# Designing a minibinder against a bacterial YCII-related protein

The starting design is a helical minibinder of 83 residues, modelled against a bacterial YCII-related domain-containing protein. All structures and binding effects here are computed, and would need experiments to confirm them.

Target sequence: MNHYLVLLIRRPQLDPAVVPLHLAYLERLRGEGRVQLSGGFSDKSGGAYLLHAADLAEATALVHQDPAHVSGGWDITVHEWLAH

Starting design: SVEREVRRVMAGDSERELEDLERAMEGYSQRELQTVMAVLEEELQRNLAIAAREGGEARERAERKIERAYRIAAAAMEYQYFA

This is the structural model for those sequences.
């Protein structure tokens, strides 16, 4: 399993009703051992989560199922993180 | 409890109770705001399913619940750091 840092930066058109759905998705992934750490930035500009996946293709597929991605209300990027 | 309070406000149609909750959330901890969002997710899933399959009064009632959840989520976002 590799580590992927997923960054989510809010767009002005963000729909607040998506936020509960996004958080529930992360809780499901956490229960499956896929999300280790998640949280919002203190300036409310967005947040991040740490995703476990076999490769970038799997990580991207998991991110594409996130309601935050589906809604289009965030600018989302996925980065393999060589953390130690 | 925050869970009971959010469920109560979502179950009713009182504008005053909704406004009172919106103001009360200023004092909520981040954990309490997470609880707000957990209840709203459950309510949204239920009412989105109703709105997708029902018509008439049932659909209209579900749409009002979705709008109510939108307002609570928007108010909570004044105080919650994004996850």
């Amino acid at each position: 399993m590799n580590h992927y840092l997923v960054l989510l930066i809010r767009r002005p058109q963000l729909d607040p009703a998506v936020v509960p759905l996004h958080l529930a998705y992360l809780e499901r992934l956490r229960g499956e051992g896929r999300v280790q750490l998640s949280g919002g930035f203190s300036d409310k500009s967005g947040g991040a989560y740490l995703l476990h996946a076999a490769d970038l293709a799997e990580a991207t597929a998991l991110v594409h199922q996130d309601p935050a991605h589906v809604s289009g209300g965030w600018d989302i990027t996925v980065h393999e993180w060589l953390a130690h | 409890s925050v869970e009971r309070e959010v469920r109560r406000v979502m179950a009713g149609d009182s504008e005053r109770e909704l406004e009172d909750l919106e103001r009360a959330m200023e004092g909520y901890s981040q954990r309490e705001l997470q609880t707000v969002m957990a209840v709203l997710e459950e309510e949204l899933q239920r009412n989105l399913a109703i709105a997708a399959r029902e018509g008439g009064e049932a659909r209209e009632r579900a749409e009002r619940k979705i709008e109510r959840a939108y307002r609570i989520a928007a108010a909570a976002m004044e105080y919650q750091y994004f996850a």

Two binder helices lie against the target's Leu14 to Ala24 stretch, which is mostly helical. The binder's third helix contributes Met37, Leu40, Glu41, Leu44 and Gln45, gathered around target Pro20 and Leu21. Its fourth contributes Tyr70, Ala73, Ala74 and Met77, all touching target Pro16. Toward the binder's tail, Glu78 and Tyr81 meet target Lys44, and Ala83 rests on target Gly39. Each mutant is compared with the parent sequence, meaning the best design so far.

1. The first mutant changes alanine 73 to leucine, and predicted binding worsens sharply. In the parent sequence, this small side chain on the fourth helix sits against target Pro16 and Pro20. With leucine there is no reliable model of the complex, which suggests that the prolines leave little room for a larger group.

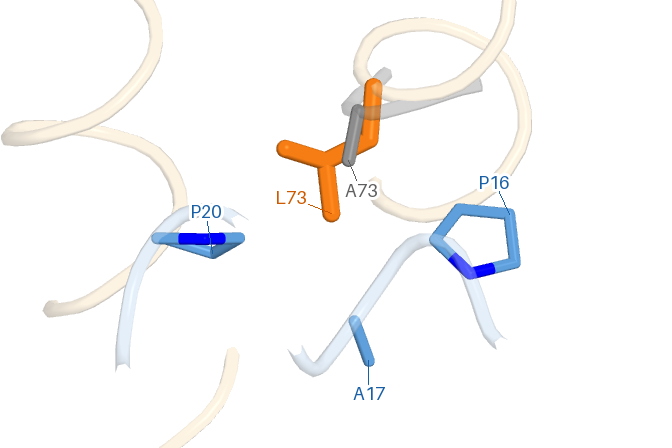
Alanine 73 to leucine, with the old side chain in gray, the new one in orange, and target Pro16, Ala17 and Pro20 in blue. Here and below, any dashes link polar atoms that lie close in one sampled model; the text goes by what most predictions agree on, which may be fewer bonds.

2. The predicted interface for phenylalanine 82 to aspartate is far worse than that of the parent sequence. Binder Phe82 lies in the tail and has no consistent partner on the target, yet the mutant cannot be placed with confidence. The contacts do not explain this loss.

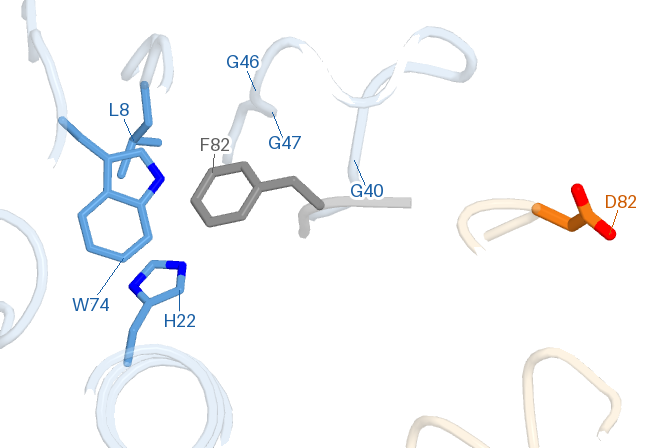
Phenylalanine 82 to aspartate, overlaid on the parent's pose near target Leu8, His22 and Trp74.

3. If glutamate 78 to lysine and phenylalanine 82 to methionine are made together, binding is expected to be much poorer. Binder Glu78 has a backbone hydrogen bond with target Lys44, whereas the mutant finds no dependable position. Repulsion between the lysines could contribute, as could losing the aromatic ring.

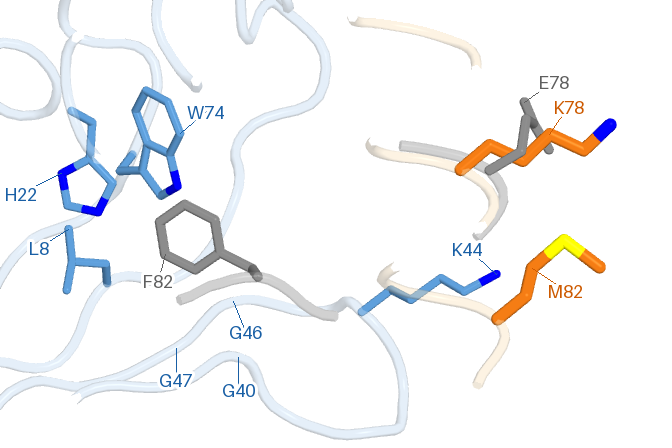
Glutamate 78 to lysine and phenylalanine 82 to methionine, overlaid on the parent's pose near target His22, Lys44 and Trp74.

4. With alanine 83 to glutamine in place, modelled binding is far weaker than for the parent sequence. The binder's last residue normally rests on target Gly39, and the replacement leaves the binding arrangement uncertain. Packing against glycine means approaching the backbone closely, which may suit a methyl group better than a long polar side chain.

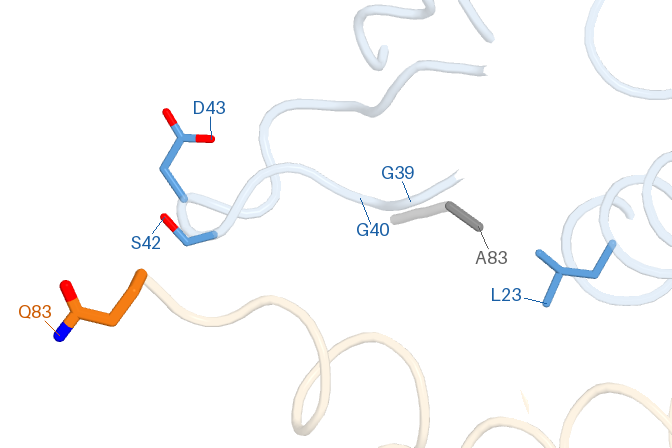
Alanine 83 to glutamine, superimposed on the parent's pose beside target Leu23, Gly39 and Gly40.

5. This mutant pairs methionine 37 to isoleucine with glutamate 41 to isoleucine, and predicted binding falls steeply. Binder Met37 covers target Val19, Pro20 and Leu23, while binder Glu41 lies along target Pro20, Leu21 and Ala24. No convincing complex emerges for the mutant. Isoleucine branches near the backbone and may lack the reach or flexibility needed at one or both sites.

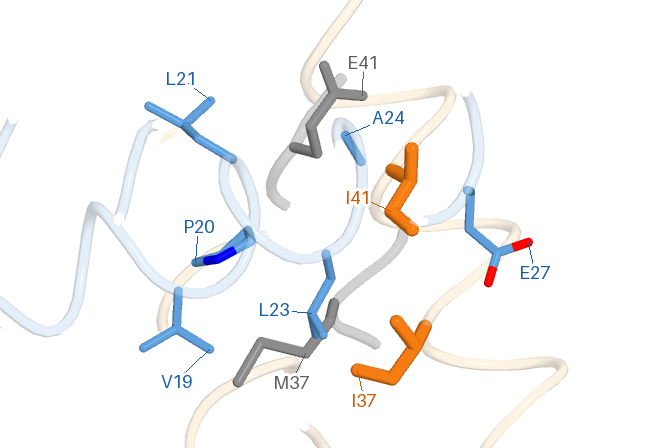
Methionine 37 to isoleucine and glutamate 41 to isoleucine, with target Val19, Pro20, Leu21, Leu23 and Ala24.

6. For leucine 44 to valine combined with alanine 73 to leucine, the computed interface is much worse than the parent's. Binder Leu44 spans target Ala17, Pro20 and Leu21, and binder Ala73 meets target Pro16 and Pro20. The mutant has no settled placement, but leucine at 73 does that alone, so valine's effect is unknown.

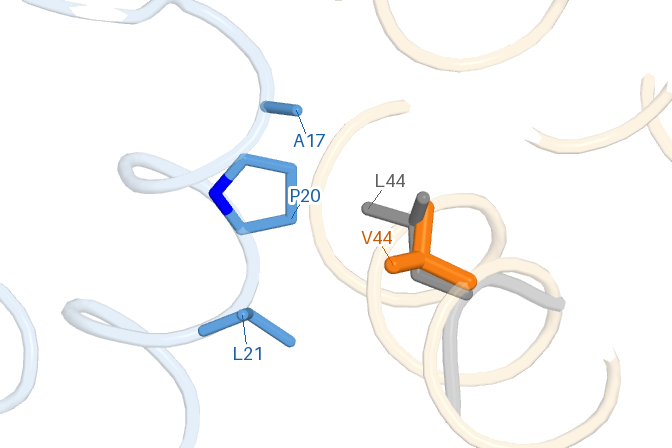
Leucine 44 to valine, overlaid on the parent's pose with target Ala17, Pro20 and Leu21.

7. If phenylalanine 82 is changed to glutamine, binding is predicted to be far poorer. There is no steady contact to lose, but once more the binder cannot be positioned reliably. Since glutamine is neutral, negative charge is unlikely to be the whole reason for aspartate's earlier result.

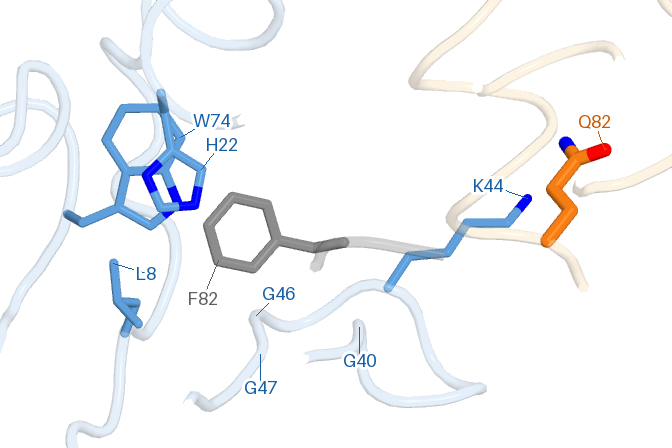
Phenylalanine 82 to glutamine, superimposed on the parent's pose near target Leu8, His22 and Trp74.

8. With glutamate 41 to methionine and phenylalanine 82 to leucine in place, computed binding is much weaker. Binder Glu41 touches target Pro20, Leu21 and Ala24 in the parent sequence, where binder Phe82 has no regular partner. Both new side chains are hydrophobic, yet they yield no trustworthy complex, and their effects cannot be separated.

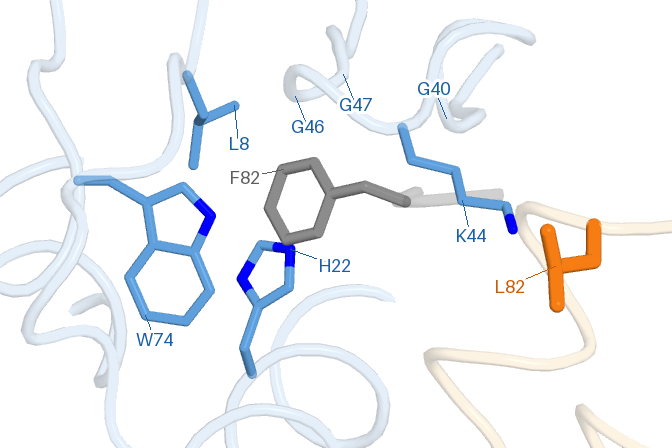
Phenylalanine 82 to leucine, overlaid on the parent's pose among target Leu8, His22, Gly40 and Trp74.

9. Here the replacement is tyrosine 81 to glutamine, and predicted binding drops a long way. Binder Tyr81 lies against target Lys44, while the mutant has no well-defined position on the target. A neutral amide may give up the ring's packing surface without offering the lysine enough in return.

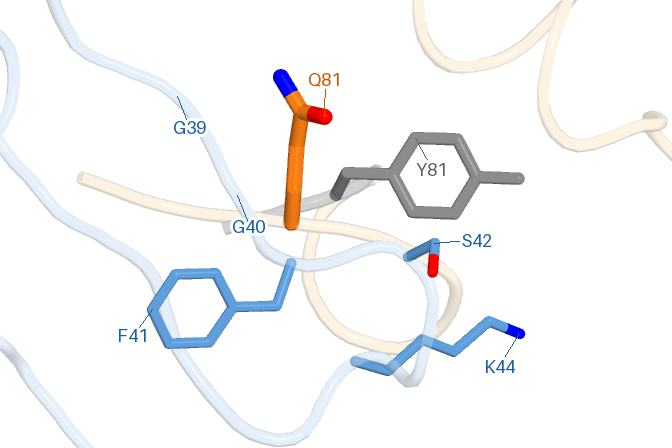
Tyrosine 81 to glutamine beside target Gly40, Phe41 and Lys44.

10. The modelled interface for leucine 40 to isoleucine is far worse than that of the parent sequence. Binder Leu40 presses on target Pro20, and simply moving a branch in the side chain leaves the complex unresolved. The two residues are alike in size and hydrophobicity, so shape, or leucine's greater preference for helices, probably matters.

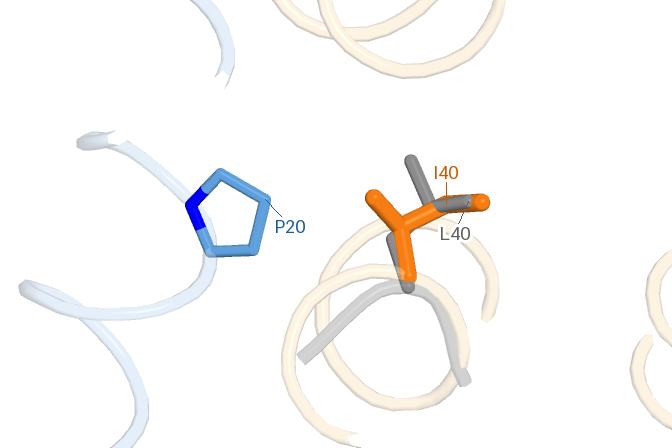
Leucine 40 to isoleucine, superimposed on the parent's pose next to target Pro20.

11. If tyrosine 70 to lysine and tyrosine 81 to aspartate are made together, binding is expected to be far better. Binder Tyr70 lies against target Asp15, Pro16 and Ala17; lysine keeps the Ala17 contact and forms a salt bridge with Asp15. At binder position 81, packing on target Lys44 gives way to glancing contact with target Gly40, Phe41 and Lys44. Binder Leu44 also loses touch with target Leu21. Better charge matching plausibly outweighs the lost packing, though neither replacement can take sole credit. This mutant replaces the starting design as the parent sequence.

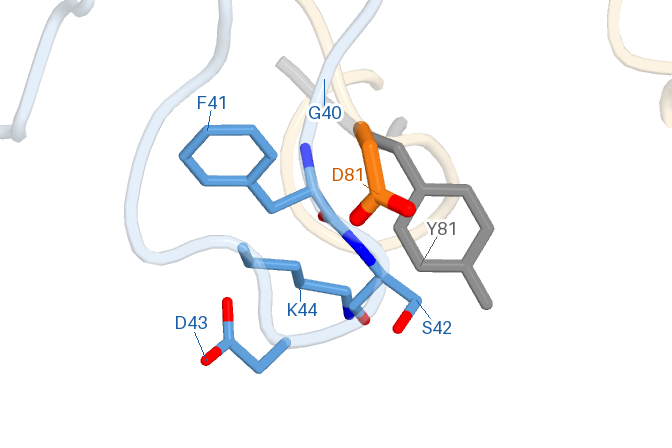
Tyrosine 81 to aspartate beside target Gly40, Phe41 and Lys44.

12. With phenylalanine 82 to aspartate placed in this new parent sequence, predicted binding is far weaker. Binder Phe82 now nestles against target Val19 and Leu23, and without it no reliable arrangement appears. A small charged group is presumably a poor match for that hydrophobic surface.

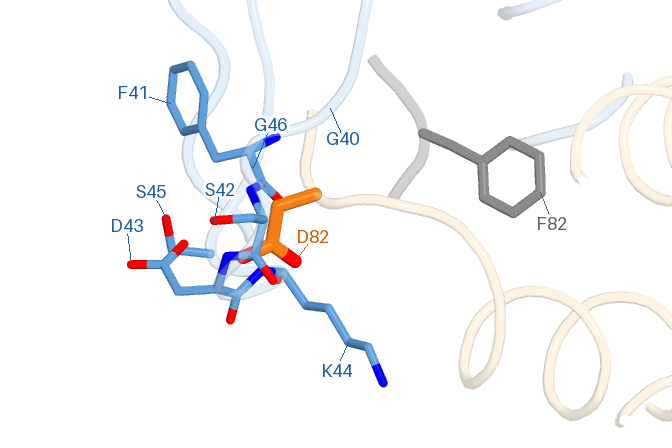
Phenylalanine 82 to aspartate, overlaid on the parent's pose along target Gly40 to Gly46.

13. This mutant changes methionine 77 to threonine, and computed binding worsens. Binder Met77 reaches target Leu14, Pro16 and Val19, while threonine retains only Val19. The shorter, more polar side chain seems unable to cover the whole hydrophobic patch, and methionine stays.

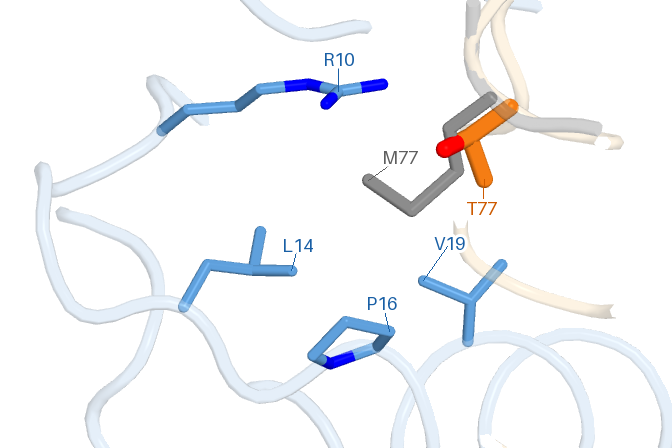
Methionine 77 to threonine with target Arg10, Leu14, Pro16 and Val19.

14. The predicted interface for lysine 70 to arginine is better than that of the parent sequence. Arginine preserves the salt bridge to target Asp15 and the contact with target Ala17, and adds packing against target Asp15 and Pro16. Its broad, flat charged group appears to combine lysine's charge with some of tyrosine's surface. Arg70 is carried forward.

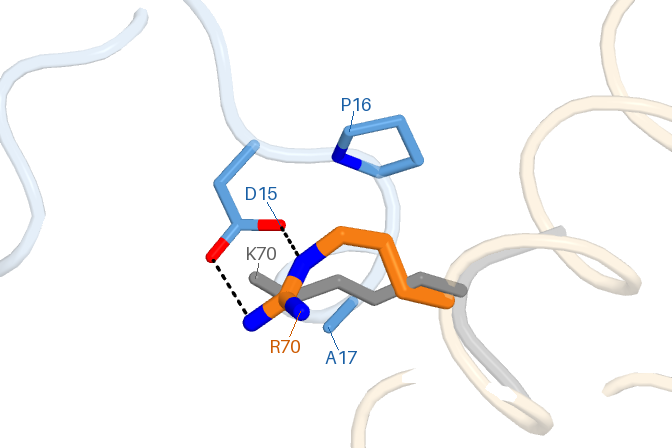
Lysine 70 to arginine with target Asp15, Pro16 and Ala17.

15. If arginine 70 to tyrosine and aspartate 81 to serine are both made, modelled binding is poorer. Tyrosine touches only target Pro16, giving up the bridge to Asp15. In the current parent sequence, binder Asp81 forms a salt bridge with target Arg10, lies against target Lys44 and Gly46, and hydrogen bonds to that glycine's backbone. Serine keeps the hydrogen bond and contacts target Gly40 and Lys44, but has no charge. Losing either salt bridge could explain the decline.

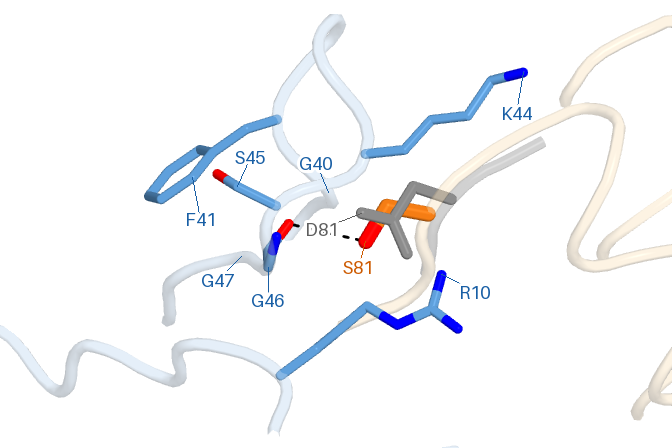
Aspartate 81 to serine with target Arg10, Gly40, Lys44 and Gly46.

16. With leucine 44 to glutamine in place, binding is predicted to be much weaker. In this parent sequence, binder Leu44 contacts target Ala17, Pro20 and Leu21, whereas glutamine only grazes Ala17 and Leu21. A polar amide probably suits this nonpolar face badly. Binder Met77 gains a backbone hydrogen bond with target Arg10, which evidently does not compensate.

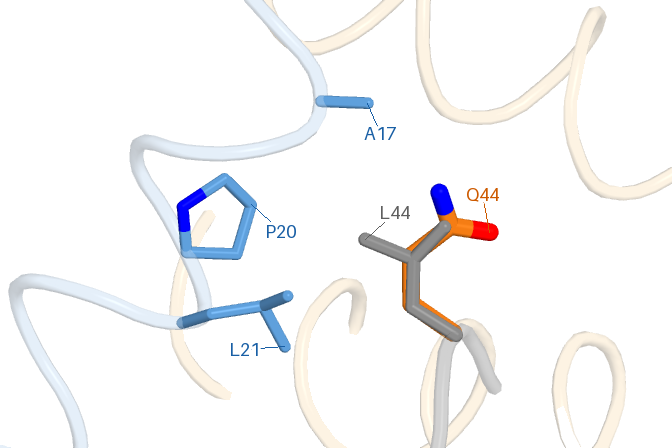
Leucine 44 to glutamine with target Ala17, Pro20 and Leu21.

17. Here the replacement is glutamine 80 to glycine, and predicted binding improves. Binder Gln80 has no lasting target contact, but glycine makes a backbone hydrogen bond with target Lys44. Its neighbours adjust too. Binder Asp81 switches its salt bridge from target Arg10 to Lys44, losing its packing on that lysine and its hydrogen bond to target Gly46, while binder Phe82 gains a backbone hydrogen bond with target Arg10. Glycine's backbone freedom may let the tail settle into a better fit, and the replacement is kept.

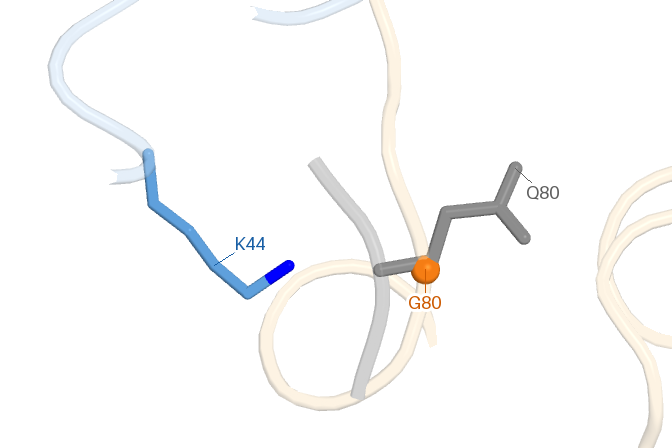
Glutamine 80 to glycine beside target Lys44.

The best design overall differs from the start by tyrosine 70 to arginine, glutamine 80 to glycine and tyrosine 81 to aspartate. It is predicted to bind far better, with a confidently modelled interface.

Final design: SVEREVRRVMAGDSERELEDLERAMEGYSQRELQTVMAVLEEELQRNLAIAAREGGEARERAERKIERARRIAAAAMEYGDFA

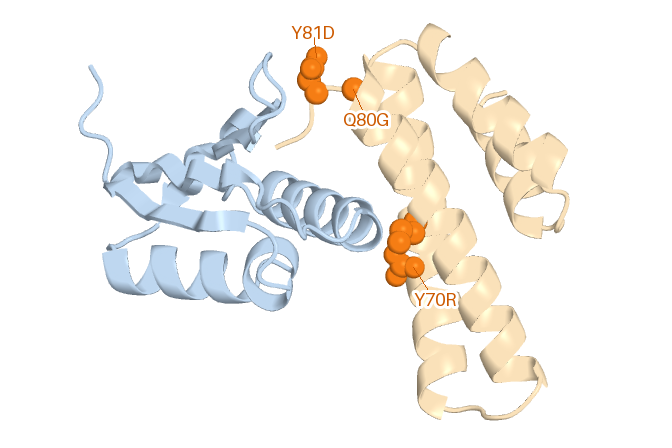
The whole final complex, with the target in pale blue, the binder in pale orange and the side chains that differ from the start as orange spheres.

What the predictions favor against this target is a snug, largely hydrophobic surface around its Pro16 and Pro20. Binder Met37, Leu40, Glu41, Leu44, Ala73, Ala74 and Met77 carry that surface. Single replacements support leucine at 40 and 44, a small alanine at 73 and a long, nonpolar methionine at 77.

Around this core, the models favor complementary charges: arginine at binder position 70 for target Asp15 and, less certainly because it is never tested alone, aspartate at 81 near target Lys44 and Arg10. The binder's tail does best with flexible glycine at 80, aromatic phenylalanine at 82 and small alanine at 83. The predictions argue against extra bulk at 73 or 83, side chains that branch near the backbone at 40 or 77, and polar groups at 44 or 82.